# Fitting a Minibinder to a FOG GGDEF Domain

The surface this binder covers is made of loops and helices on a FOG GGDEF domain from Bacillaceae. It mixes aromatic and aliphatic side chains with polar groups, and a 63-residue minibinder lies against it with a helix and two strands. Every structure and every effect on binding described here comes from computer prediction, not measurement.

Target sequence: MELISGFAVGVGLTILIYRSRLKRFHDHEPNEQEQRIVRLVEDSKDIVYYYQVKPEFKFKYISPSLDLYLGPGVVKAAMENPFDCFERSHPDDVDHLHNKVTGNLDYSKPILQRWLGPDGRYLWFEEHASPVYEDGQLVAVQGIIRNIDEKIQLQKDLEYRIYHDALTGIYNRQYFEQKAAFFNIKKNSPIAIILCDLDNLKMMNDSFGHKQGDRLLIETAKLLKSFSSDNISVSRIGGDEFAILLADKKEESVSDLINFIESSIALFNMDKQEYKIEISIGYAYSNRSIGKMDELLSIADANMYRVKRRKKEYTYGL

Starting binder: GVKKVPKLTFDEDGNLIISLHIIDEDGNRYVLAKTLYISDNYTPQDQWDVYLELKRRAEELLA

In silico complex, binder last:
Amino acid sequence: MELISGFAVGVGLTILIYRSRLKRFHDHEPNEQEQRIVRLVEDSKDIVYYYQVKPEFKFKYISPSLDLYLGPGVVKAAMENPFDCFERSHPDDVDHLHNKVTGNLDYSKPILQRWLGPDGRYLWFEEHASPVYEDGQLVAVQGIIRNIDEKIQLQKDLEYRIYHDALTGIYNRQYFEQKAAFFNIKKNSPIAIILCDLDNLKMMNDSFGHKQGDRLLIETAKLLKSFSSDNISVSRIGGDEFAILLADKKEESVSDLINFIESSIALFNMDKQEYKIEISIGYAYSNRSIGKMDELLSIADANMYRVKRRKKEYTYGL
Amino acid sequence: GVKKVPKLTFDEDGNLIISLHIIDEDGNRYVLAKTLYISDNYTPQDQWDVYLELKRRAEELLA
């Protein structure tokens, strides 16, 4: 409702601005209210336009704000050359512009398009266009155009944050749970769940502070993520806990992956590092995933805990 | 460099003349044009098609 009302107001203001300029040619100066409406439109970041298509292509009005985005002199160029705007368009978007000015477009839907900016990079715009008909024939198109680069970047940033761990940058618990649910319900596949738990994170935090614990987490995540592929996803699912999903592979591939992880940890620990990565690993495998993912997680967890308990018995029993 | 400037004008009978004014790298001037006649009841599509045709002819001329 309010979005439709905002669009209708923008179209109405375009018509008023156009009529105000025609009145300047035929009548006395526009009144104070008309001047205020013109200033309101021209002070907006949005670009308002009226593009005649009959008898000839011609911009009758373009907001000065177009120059703010595309550079100085662009409004003047477009008013003098009715094809200038098409020449600035990204090649993949030209068909939409053609459809807009020939009446072959669904005007009820927004138009996403790119225009070349002053630095040679394309800027994203969202347009709401309205056709103007006379005797059933298209005579003009008018509309509102909004720069959406900031909105696109914000959306990408939010999507990244939904599925990535803020400290380590790898996938988070929410990603792992969504992937596990997908294989549990929607796609049957050979699957493994590998759980990894850092044995020494609490001691590192207590002895050397949270910055050193964070570095241990970051390095562990980096090592595990190096094994990522189309079939392997790595997630941090808890403070000291990581999960790996391995899909569409035989069980020997799971064993191979675990051996590569352990070898990489051994290599990391042999290097001159301030600290060592010590993890307990447990896994579970099934050649079918549907209905099995909760069971696999439980088995992987039990196996991981058994390894962790065995390590504690060595430490304390000797 | 090469400059191509489209212009839309009307003749004495109200027909639409779409022209493309070209200056090549050597400064030579060319004008390519096509008329859309009011008697043909030309459309926005016709204007688009003429513009593309003139651009294509300009590329052939300058090749």

At the start, the binder's strand residues P6, L8, F10 and L16 cover the target around P55 to F57 and N81 to F83. The binder's helix presents P44, Q45, Q47, W48 and Y51, extending the footprint to the target's E87, H98 and T102. Each round makes one swap in the current lead, the best design so far.

## The helix face

Round 1 swaps Q to E at position 45, early in the binder's helix. Where does the variant land relative to the starting design?

Result: Above it in predicted binding, so it becomes the current lead. Like glutamine, glutamate hydrogen-bonds to the target's H98 and rests against T102. The contacts are unchanged, but a negatively charged carboxylate may be a better partner for histidine than a neutral amide of similar shape.

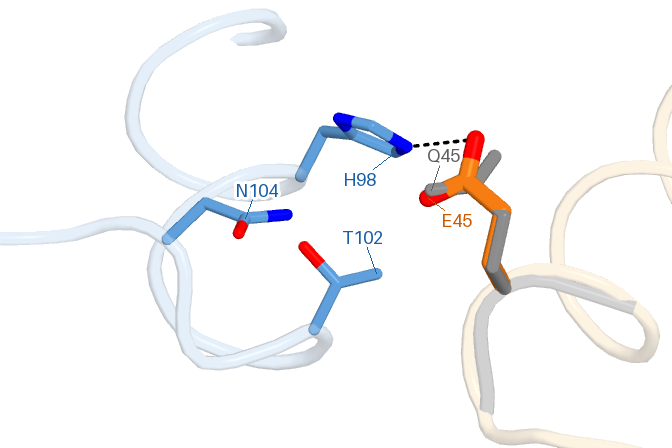
Q to E at position 45, with the old side chain in gray, the new one in orange, and the target's H98, T102 and N104 in blue. Dashes in these pictures mark polar contacts in a single prediction; the discussion ignores those that don't recur across predictions.

Round 2 swaps E to K at position 45. Which way does the predicted affinity move?

Result: Sharply downward, and E45 stays. Lysine only grazes the target's H98 and T102, and the hydrogen bond is gone. A new contact between the binder's W48 and the target's F57 does not compensate. Lysine's charged amine cannot accept a hydrogen bond, which may be what this site requires.

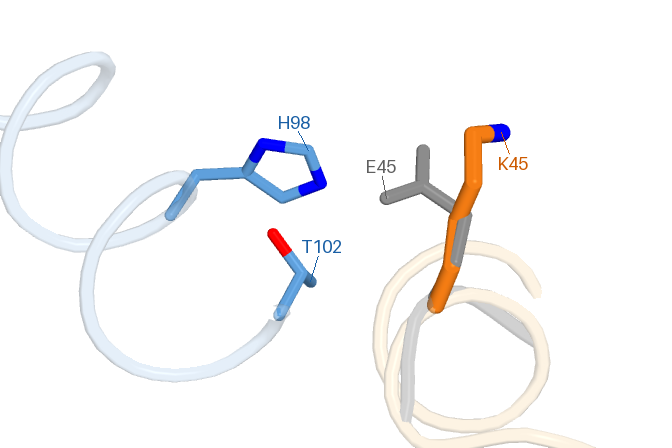
E to K at position 45, beside the target's H98 and T102.

Round 3 swaps Y to E at position 51, farther along the helix. Is it true that this would leave binding unaffected?

Result: No, predicted binding drops steeply, so tyrosine is retained. Its ring lies against the target's F83, and it hydrogen-bonds to E87. The glutamate variant cannot be placed reliably, so its contacts are unknown. Plausibly, it gives up aromatic packing while bringing a negative charge toward the acidic E87.

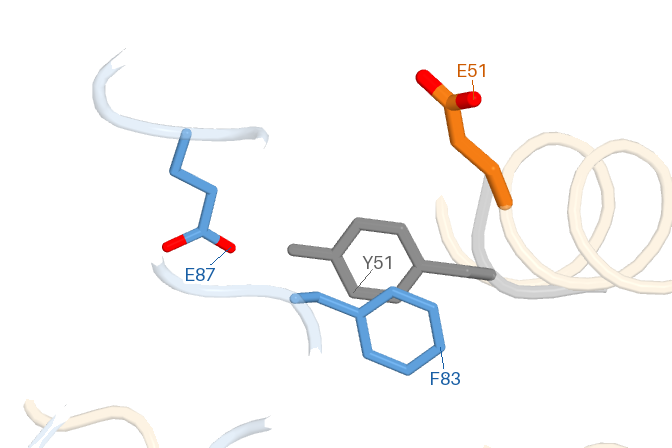
Y to E at position 51, overlaid on the earlier design's pose, with the target's F83 and E87.

## The first strand

Round 4 swaps P to Y at position 6, in the binder's first strand. Where does this variant stand against the current lead?

Result: Above it in modelled binding, and Y6 is carried forward with E45. Proline touches the target's N81 and F83, whereas tyrosine touches only F83. Elsewhere, the binder's I18 now meets F83, its E45 settles against H98, and its Y51 reaches F86. Tyrosine offers an aromatic face and a backbone better suited to a strand, and either could help the binder seat itself.

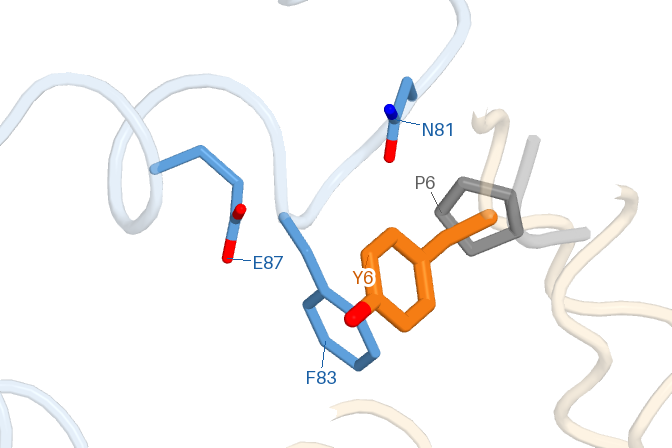
P to Y at position 6, near the target's N81, F83 and E87.

## Along the helix and its preceding loop

Round 5 swaps E to A at position 59, late in the helix. In which direction does the computed affinity go?

Result: Nowhere much, and the lead is unchanged. Neither residue makes lasting contact with the target, which probably explains why removing the charge matters little. The binder's Y6 picks up the target's N81, with no evident benefit.

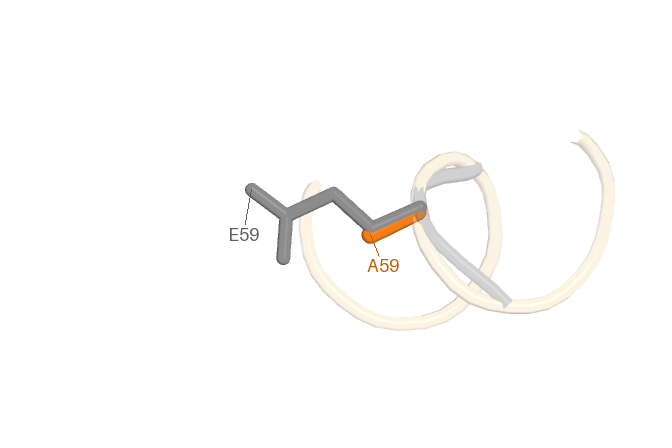
E to A at position 59, with no target residue close enough to draw.

Round 6 swaps D to N at position 49, also in the helix. Would binding be left as it is?

Result: Yes, the prediction is essentially the same, and D49 remains. Neither the acid nor the amide engages the target steadily, although the binder's Y6 again reaches the target's N81. Successive helix residues point in different directions, so a neighbor of the binder's W48 need not share its place at the interface.

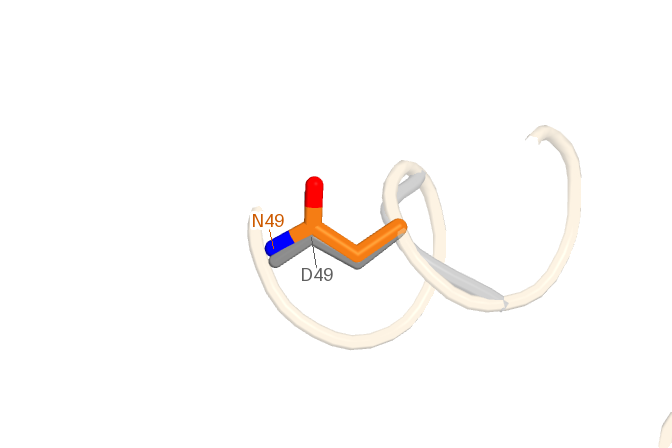
D to N at position 49, with no target residue in drawing range.

Round 7 swaps S to E at position 39, in the loop before the helix. Where does this one land?

Result: On par with the lead in predicted binding, and it is not adopted. Neither serine nor glutamate has a steady partner on the target. Compare round 1: added negative charge seems to help only when it has something suitable to meet.

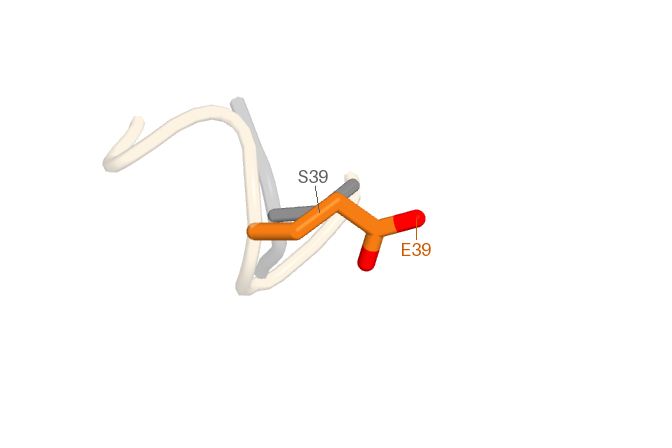
S to E at position 39, with no target residue near enough to show.

## The start of the helix and the strand beside the target's F83

Round 8 swaps E to F at position 45. Which way does the modelled affinity shift?

Result: Far downward, so glutamate stays. Phenylalanine still lies against the target's H98 and T102, but cannot make the hydrogen bond to H98. Glutamate and glutamine can accept such a bond, while lysine and phenylalanine cannot, suggesting that simply filling this space is insufficient.

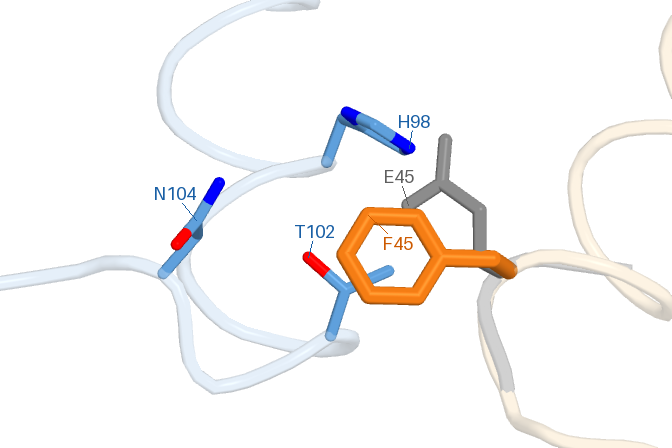
E to F at position 45, with the target's H98, T102 and N104.

Round 9 swaps Y to L at position 6. Is binding indifferent to this change?

Result: No, it is predicted to weaken, and Y6 is kept. Leucine preserves contact with the target's F83, while the binder's I18 loses its own contact there. A branched aliphatic group may cover that phenyl ring less well than another flat ring does.

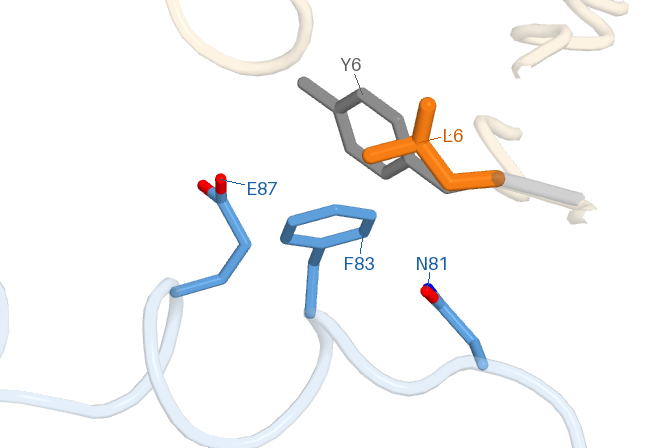
Y to L at position 6, beside the target's N81, F83 and E87.

Round 10 swaps P to K at position 44, at the start of the helix. Where does the variant fall relative to the lead?

Result: Below it in computed binding, so proline stays. Lysine keeps proline's contacts with the target's V53 and F57 and adds T102 and L138. However, the binder's neighboring E45 loses both its hydrogen bond and its packing with H98. The extra reach apparently costs a more valuable interaction.

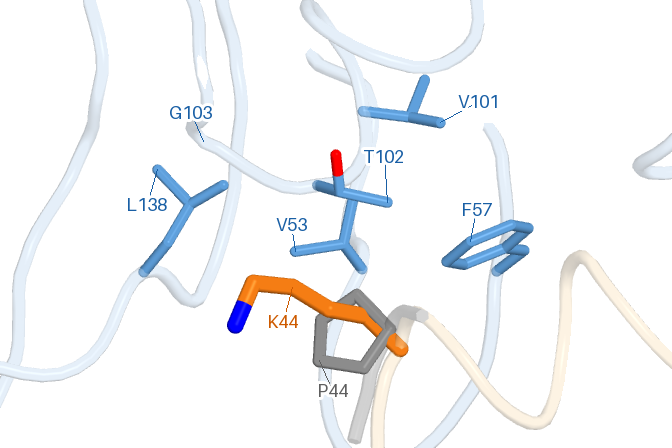
P to K at position 44, among target residues including V53, F57, T102 and L138.

Round 11 swaps P to W at position 44. In which direction does the predicted affinity move?

Result: Steeply downward, and the swap is dropped. Tryptophan touches the target's V101 as well as V53 and F57, but the binder's W48 loses V101 and its E45 no longer nestles against H98. The bulky ring seems to compete with its own neighbors. Compact proline, well suited to a helix's first turn, probably leaves them room.

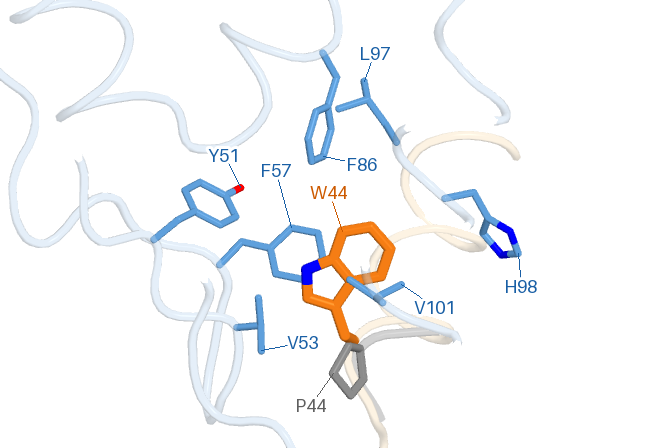
P to W at position 44, among target residues including V53, F57, H98 and V101.

Round 12 swaps Y to I at position 6. Is it true that binding would be unaffected?

Result: No, modelled binding falls, and the lead keeps tyrosine. Isoleucine still meets the target's F83, but the binder loses the packing of I18 against F83 and of E45 against H98. Isoleucine generally suits strands, so strand preference and hydrophobicity alone seem unable to replace the ring.

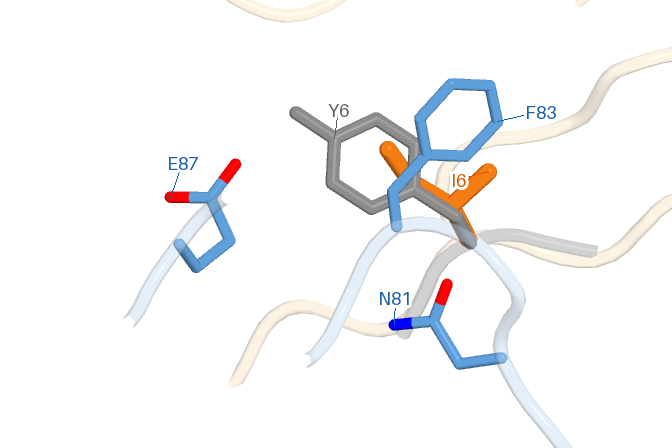
Y to I at position 6, near the target's N81, F83 and E87.

## Facing the target's loop and its F83 to E87 stretch

Round 13 swaps Q to I at position 47, in the binder's helix. Where does this variant sit against the lead?

Result: Below it in predicted binding, and Q47 remains. Glutamine hydrogen-bonds to the backbone of the target's V53, P55 and F57 while lying against E56 and F57. Isoleucine touches F57 and F83, but its side chain forms no hydrogen bonds. Nonpolar contact appears to be a poor exchange for satisfying the loop's polar backbone.

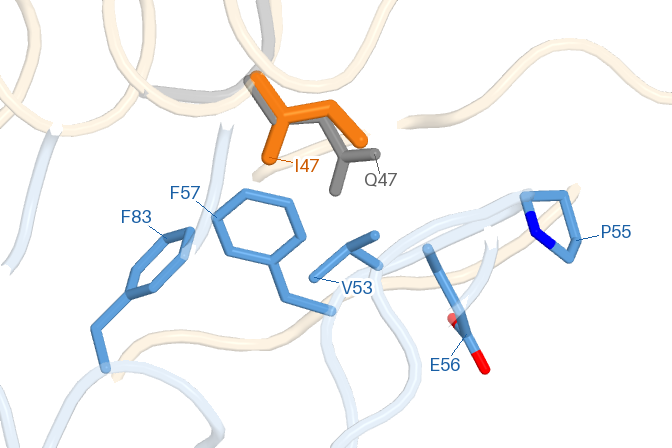
Q to I at position 47, with the target's V53, P55, E56, F57 and F83.

Round 14 swaps Y to F at position 6. Which way does the expected affinity go?

Result: It stays about where it is, and Y6 remains in the lead. Phenylalanine keeps the contact with the target's F83, suggesting that the ring matters and the hydroxyl is dispensable. The binder's I18 loses F83 here too, so that loss alone cannot explain the leucine and isoleucine results.

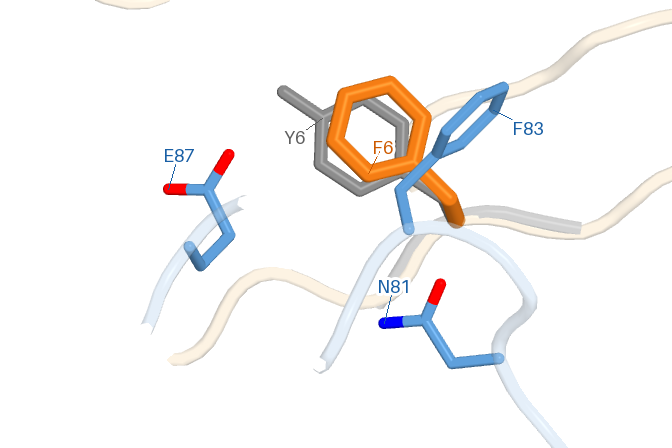
Y to F at position 6, alongside the target's N81, F83 and E87.

Round 15 swaps K to R at position 55, in the helix. Would this leave binding unchanged?

Result: Yes, essentially so in the prediction, and K55 stays. Lysine forms a salt bridge with the target's E87, which arginine merely brushes, while the binder's Y6 gains contact with N81. The bridge may contribute little, or the retained positive charge may be enough.

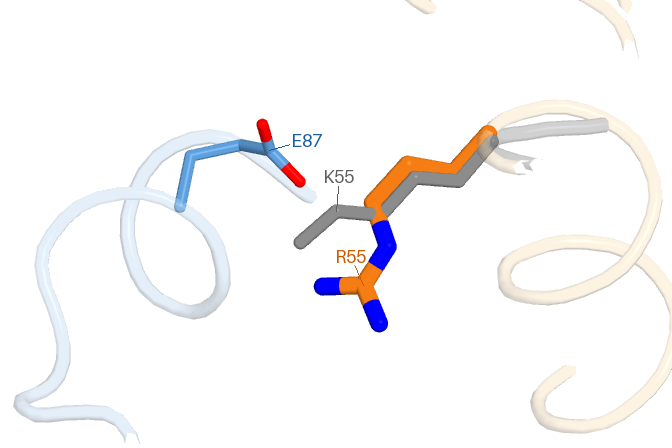
K to R at position 55, beside the target's E87.

Round 16 swaps Q to Y at position 47. Where does this variant land relative to the lead?

Result: Far below it in predicted binding, so glutamine is kept. No dependable bound arrangement emerges, leaving tyrosine's contacts unknown. Its large, rigid ring probably cannot fit where glutamine's slender amide bonds to the backbone of the target's loop.

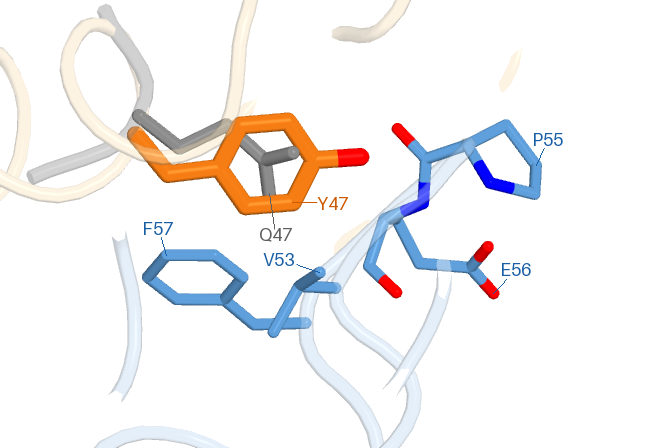
Q to Y at position 47, overlaid on the earlier design's pose, with the target's V53, P55, E56 and F57.

## The whole interface

The best design is the lead from round 4, combining Q to E at position 45 with P to Y at position 6. Its predicted binding is far better than the starting design's, and its interface is modelled with confidence.

Final binder: GVKKVYKLTFDEDGNLIISLHIIDEDGNRYVLAKTLYISDNYTPEDQWDVYLELKRRAEELLA

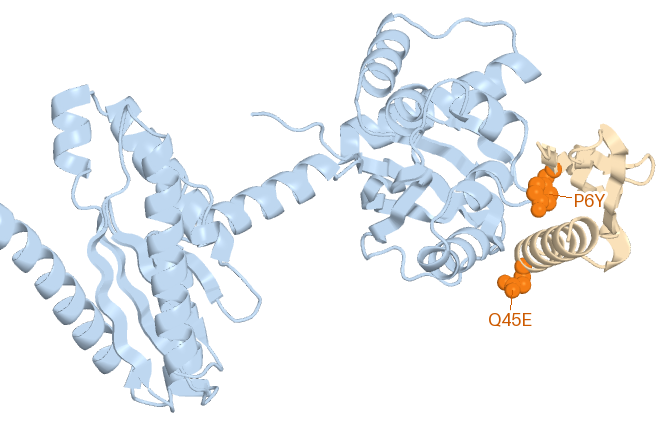
The final complex, with the target in pale blue, the binder in pale orange, and the changed side chains Y6 and E45 as orange spheres.

What, then, does this target want from a binder? Around its F83, the predictions favor aromatic rings: tyrosine or phenylalanine at binder position 6, and tyrosine at 51, which also hydrogen-bonds to the target's E87. They favor a hydrogen-bond acceptor at 45, preferably glutamate, facing the target's H98. They also favor glutamine at 47 to pair with the target's loop backbone, and compact proline at 44.

The binder's W48 lies among the target's F86, V94, L97, H98 and V101. The binder's L8, F10, L16 and I18 add packing, and its Y42 bonds to the backbone of the target's P55. None of these binder residues is swapped, so their value is inferred from contacts alone. The swaps tried at 39, 49, 55 and 59 make little predicted difference.

The predictions argue against leucine or isoleucine at 6, long or bulky side chains at 44, lysine or phenylalanine at 45, isoleucine or tyrosine at 47, and glutamate at 51. More broadly, they favor side chains that match the chemistry opposite them while leaving the key interactions of their neighbors intact.